A glycine at the start of a short loop was the most distinctive residue of this site on a CARD domain-containing protein from Euacanthomorphacea. Helices around it presented both acidic and basic side chains.

Target sequence: TAQEKLFQVRSSFVDKVSDPVLNKLLDELLHCGVLTDSENEVLRAKPRADKARELIDTVRKKGVDASTELIKVLKANDPYCCRELGLC

Starting minibinder, 63 residues: SPREKIEEILRRLVRIRRDLYSFPAELADEDPNDPEVQRMHAAVRAALSEVKAAQRELRALLQ

The predicted pose of the binder on its target:
């Protein structure tokens, strides 16, 4: 499942994703409703690695549809990273 | 204006999606093999699909 894929790649996601890409992911996930305003505000304030860790955990814990959306927006914003993680 | 009204409806649909994406966590303490729990998961997934489709239709009017 999408959430299982996110769990498997968690460490690599935290290591590889850049802060600019993370901020784009936060914007997209807020825009489509996966993240609430409160979650987005808290996450945006964090340093890169904490931001990445907490983003992927927050989305994964919301289930398969939220996790699928994260993979979709990652592919759209950083297709190379998406491929390196094995999510595309 | 009609355009502004469509844009407001689209924003309201995002708020509905937010609730739908957050709903599966409400079932975390339930028995995942319970048929009623499974029906709730399926209904929420179907609702998400329908809201996304409605948003696509409405966005097409703004092009």
């Amino acid at each position: 499942t999408a959430q299982e894929k996110l769990f498997q790649v968690r460490s690599s996601f935290v290591d590889k994703v850049s802060d600019p890409v993370l901020n784009k992911l936060l914007d997209e996930l807020l825009h489509c409703g996966v993240l609430t305003d409160s979650e987005n505000e808290v996450l945006r304030a964090k340093p890169r690695a904490d931001k990445a860790r907490e983003l992927i955990d927050t989305v994964r814990k919301k289930g398969v549809d939220a996790s699928t959306e994260l993979i979709k927006v990652l592919k759209a914003n950083d297709p190379y990273c998406c491929r390196e993680l094995g999510l595309c | 204006s009609p355009r502004e009204k469509i844009e407001e409806i689209l924003r309201r649909l995002v708020r509905i999606r937010r609730d739908l994406y957050s709903f599966p966590a409400e079932l975390a303490d339930e028995d995942p093999n319970d048929p009623e729990v499974q029906r709730m998961h399926a209904a929420v997934r179907a609702a998400l699909s329908e809201v996304k489709a409605a948003q696509r239709e409405l966005r097409a009017l703004l092009q």

All structures and shifts in binding described here were computed predictions, not experimental observations.

At the start, the binder's first helix lay against that glycine, G33. Binder R17 hydrogen-bonded to the backbone of target C32, binder R18 rested on target G33 and T36, and binder Y21 spanned target G33, V34, D65 and A66. From the second helix, R45 and L48 met target D65, while K52 paired with target E69.

## Candidate 1

Once V to T at position 14, Y to K at position 21 and S to E at position 22 were introduced, the binder was predicted to bind far more loosely. No reliable pose emerged. Losing the broad contact of binder Y21 was the likeliest cause, since V14 and S22 had only grazed the target, but no change was isolated.

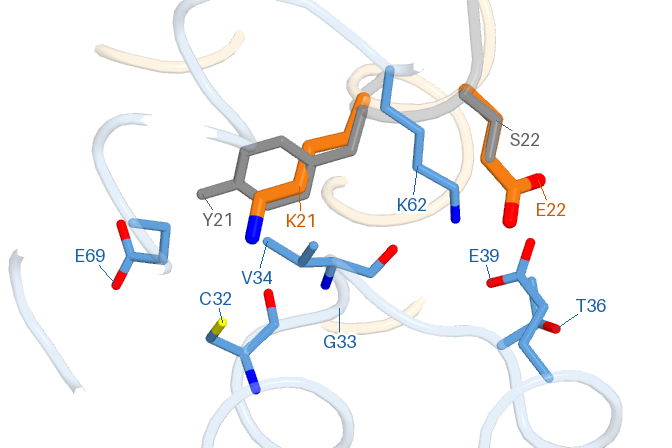
Y to K at position 21 and S to E at position 22, overlaid on the parent's pose, with old side chains gray, new ones orange and target residues, including G33, V34 and K62, blue. The close-ups each come from a single predicted structure, whose polar contacts are dashed; only those that persist from model to model count as bonds in the text.

## Candidate 2

With L to Q at position 48, the modelled complex seemed far more loosely bound. The leucine had lain against target D65, and the variant could not be placed with confidence. A polar amide may have spoiled nonpolar packing there or between the binder's helices.

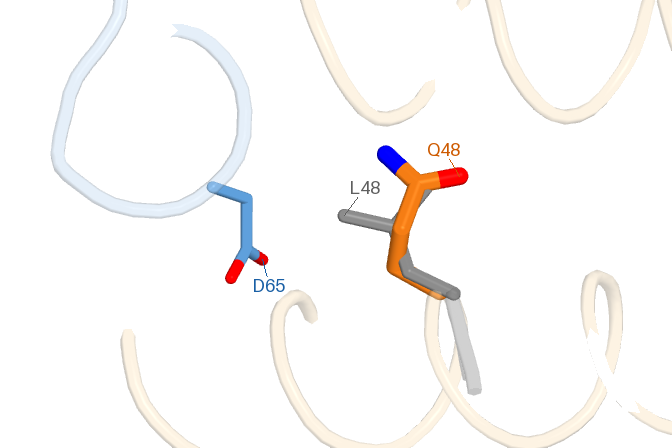
L to Q at position 48, beside target D65.

## Candidate 3

In the variant with R to K at position 18, the predicted interaction was weakened. Lysine kept the positive charge and touched target G33 and T36 as arginine had, so the contacts did not explain the loss.

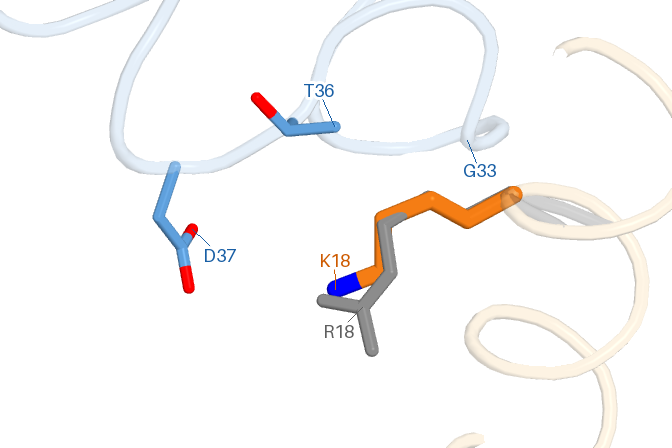
R to K at position 18, with target G33, T36 and D37.

## Candidate 4

Assessed for binding, the variant with R to Q at position 18 was predicted to hold the target more strongly than the parent. Glutamine retained target G33 and T36, reached L35 and hydrogen-bonded to its backbone. That match between amide and loop probably outweighed binder R45 losing contact with target V64. This candidate became the parent.

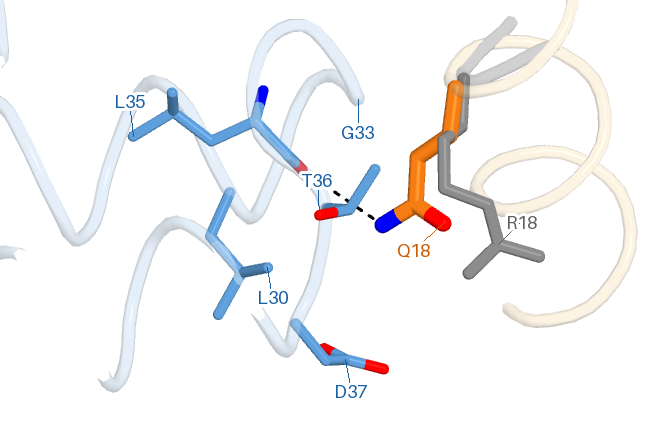
R to Q at position 18, with target G33, L35 and T36.

## Candidate 5

For Q to R at position 18, Y to L at position 21 and R to E at position 45, the computed verdict was strongly unfavorable. No dependable pose was found. The changes removed the backbone-binding amide and the aromatic ring, and put an acid where arginine had paired with target D65. Any of these could have contributed.

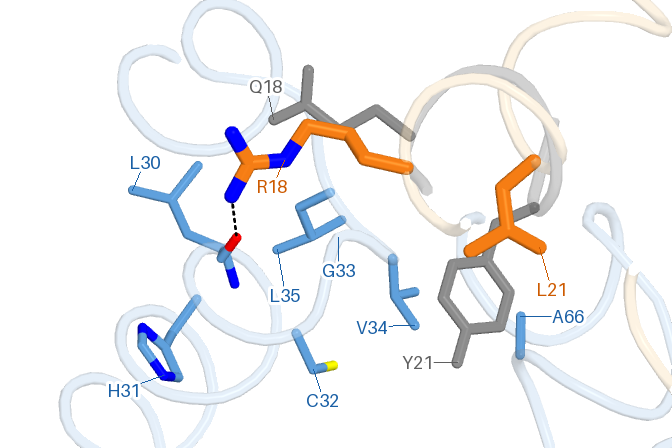
Y to L at position 21 and Q to R at position 18, near target G33, V34, L35 and A66.

## Candidate 6

Once R to E at position 17, R to M at position 45 and L to F at position 48 were made, predicted binding was much looser. The parent's residues had supplied a hydrogen bond to target C32, plus a salt bridge and packing at target D65. The variant's placement was uncertain. Crowding by phenylalanine was plausible, but inseparable from the other changes.

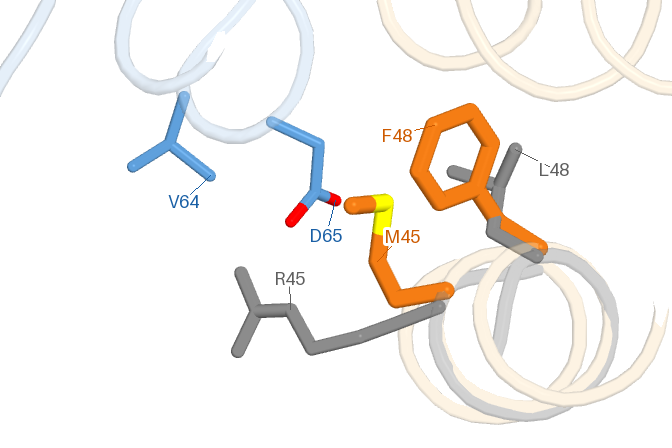
R to M at position 45 and L to F at position 48, overlaid on the parent's pose beside target V64 and D65.

## Candidate 7

With R to L at position 17, D to S at position 34 and R to E at position 59, the modelled complex seemed more tightly bound. Binder L17 gave up the hydrogen bond to target C32, while binder E59 formed one to target H31, which arginine had only brushed. Binder position 34, in a loop, made no lasting contact before or after.

Elsewhere, binder Q18 gained a backbone-to-backbone hydrogen bond with target G33, and binder Q55 bonded to the backbone of target H31. No single change could be credited, and all three were carried forward.

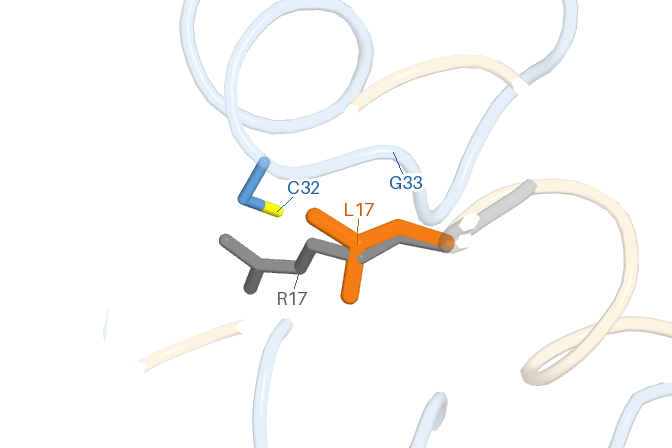
R to L at position 17, beside target C32 and G33.

## Candidate 8

In the variant with R to Y at position 45, the computed interaction was weakened. Tyrosine leaned on target D65 where arginine had formed a salt bridge. The bulky ring may have fitted poorly beside that acid, with no charge pairing to compensate.

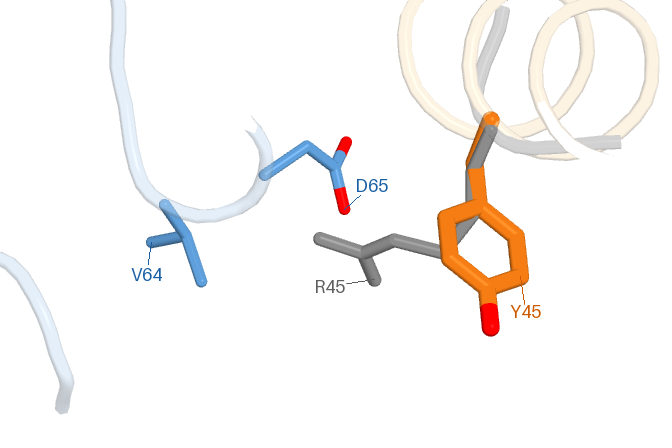
R to Y at position 45, with target V64 and D65.

## Candidate 9

When P to L at position 24 was assessed, the variant was predicted to bind more strongly than the parent, and replaced it. Proline had skimmed target K62, and leucine only skimmed K61 and K62. However, binder A25 now settled against both lysines, and binder D29 formed a salt bridge with target K61. The hydrogen bonds from binder Q55 and E59 to target H31 disappeared. Proline disrupts helices, so its removal probably let this stretch sit closer to the target.

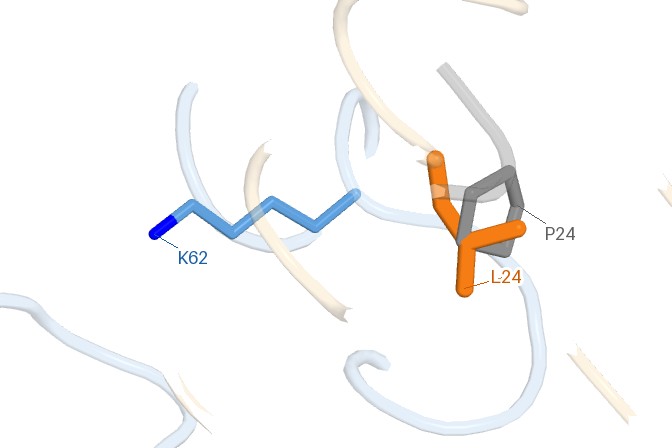
P to L at position 24, near target K62.

## Candidate 10

For Q to V at position 18, the predicted verdict on binding was unfavorable. Valine still touched target G33 and T36, but lost the contact with L35 and the hydrogen bonds to the loop's backbone. Its short, nonpolar side chain apparently could not replace the amide.

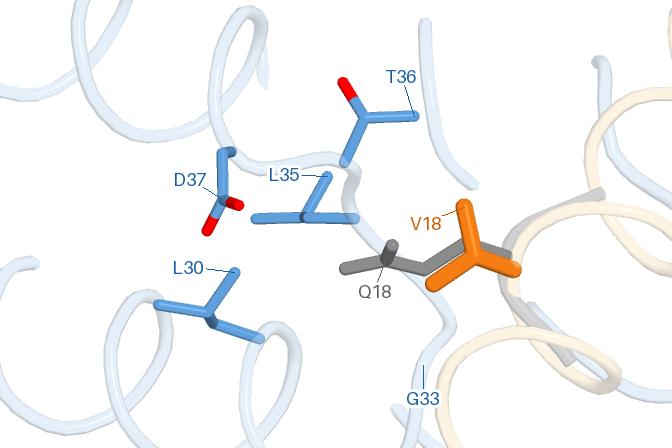
Q to V at position 18, with target G33, L35 and T36.

## Candidate 11

Once Q to E at position 55 was introduced, the binder was expected to bind about as before. Both residues made only glancing contact with target H31, which suggested that the new charge had little to act on. The parent was retained.

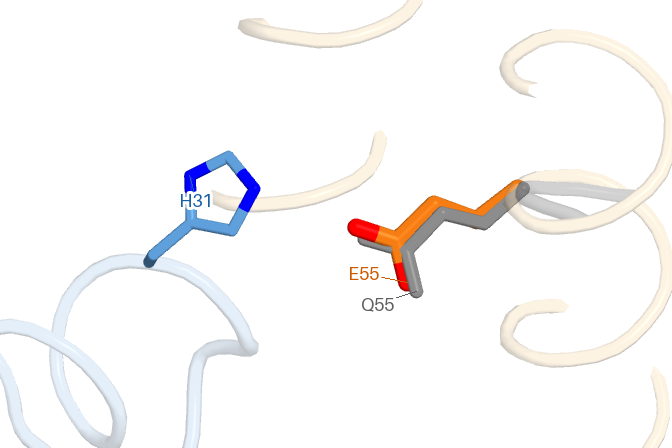
Q to E at position 55, near target H31.

## Candidate 12

With Q to R at position 18, the modelled complex seemed more loosely bound. Arginine stayed on target G33 and found a salt bridge with target D37, but gave up the backbone hydrogen bonds and the packing against target L35 and T36. An exposed charge pair appeared to be worth less than a close fit to the loop.

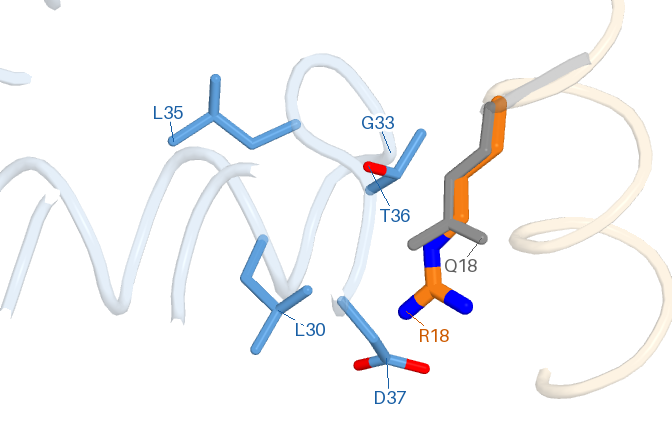
Q to R at position 18, with target G33, L35 and D37.

## Candidate 13

In the variant with R to N at position 45, the predicted interaction was roughly preserved. The salt bridge to target D65 vanished, and asparagine made no stable contact. In possible compensation, binder Y21 hydrogen-bonded to target D65 and touched target K62, while binder A28 met target K61. The parent kept its arginine.

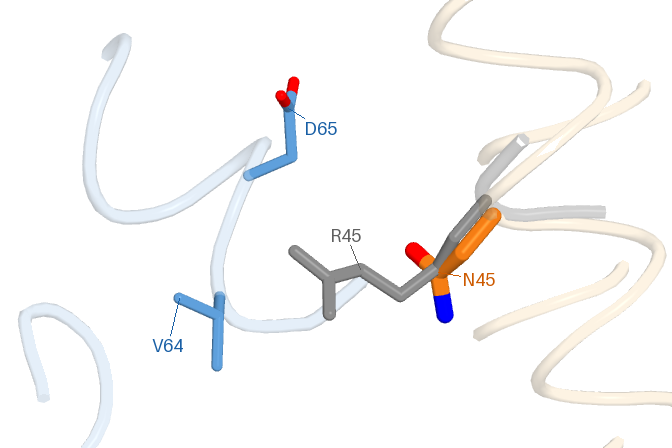
R to N at position 45, with target V64 and D65.

## Candidate 14

Assessed for binding, the variant with L to I at position 24 was computed to hold about as strongly as the parent. Isoleucine rested on target K62, which leucine had only grazed, and binder A28 reached target K61, but binder Q18 lost its packing against target L35. These shifts may have cancelled, and the change was not kept.

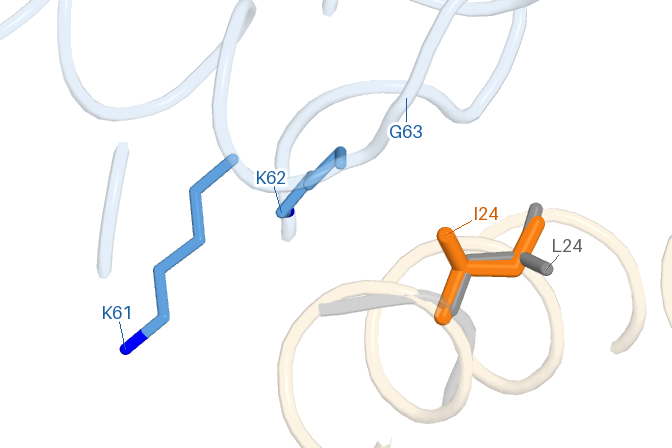
L to I at position 24, with target K61 and K62.

## Candidate 15

For Y to A at position 21, L to R at position 24 and L to I at position 48, the predicted verdict was strongly unfavorable. No trustworthy pose remained. Alanine removed the ring spanning the target's loop and helix, arginine brought positive charge near target K61 and K62, and isoleucine altered the shape facing target D65. Their separate effects were unknown.

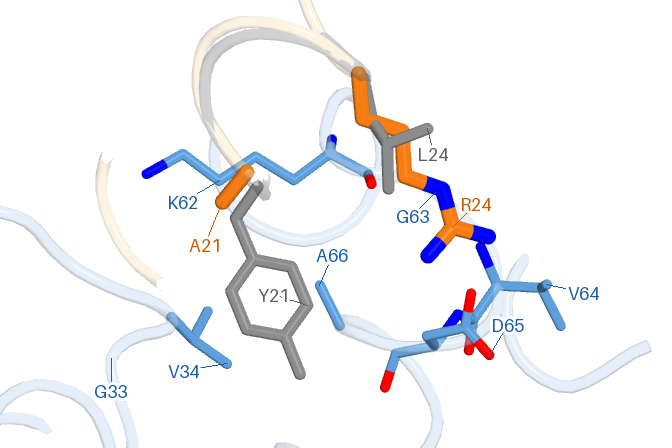
Y to A at position 21 and L to R at position 24, overlaid on the parent's pose near target G33, V34, K62 and D65.

## Candidate 16

Once A to T at position 28 was made, predicted binding stayed about as before. Alanine had scarcely reached target K61, whereas threonine lay against it and hydrogen-bonded to its backbone. Binder Q18 again lost its packing against target L35, perhaps offsetting the gain. The parent stood.

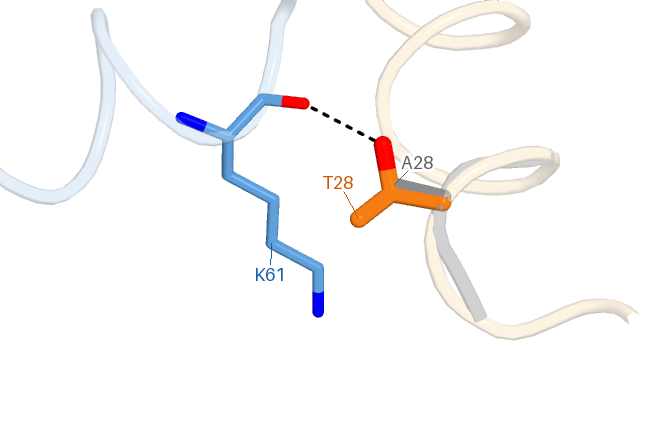
A to T at position 28, beside target K61.

## The resulting design

Candidate 9 was the best overall, with a confidently modelled interface and far better predicted binding than the start. It carried R to L at position 17, R to Q at position 18, P to L at position 24, D to S at position 34 and R to E at position 59.

Final sequence: SPREKIEEILRRLVRILQDLYSFLAELADEDPNSPEVQRMHAAVRAALSEVKAAQRELEALLQ

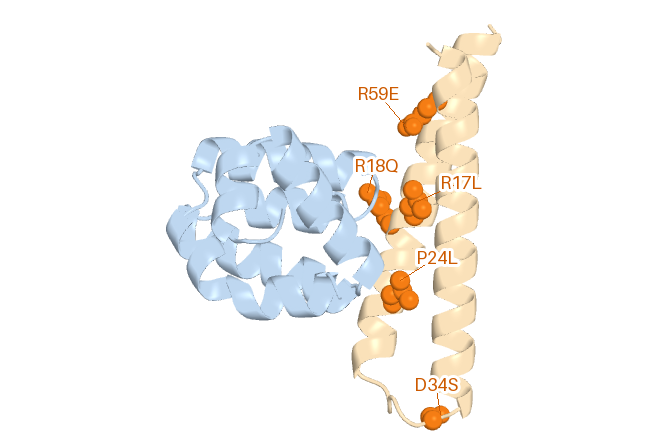
The final complex, with the target pale blue, the binder pale orange and side chains that differ from the start as orange spheres.

On the binder's first helix, the predictions favored glutamine at position 18, whose amide suited the backbone of the target's glycine loop. Arginine, lysine and valine all fared worse. Position 24 favored leucine or isoleucine over proline, with small A25 and acidic D29 facing the target's lysines. Aromatic Y21 appeared worth keeping, although it was only ever replaced alongside other changes.

On the second helix, the predictions favored nonpolar L48 against target D65, while basic K52 paired with target E69 but was never varied. Position 45 accepted arginine or small, polar asparagine, so its salt bridge seemed dispensable. The substitutions to avoid on this helix were tyrosine at position 45 and, above all, glutamine at position 48.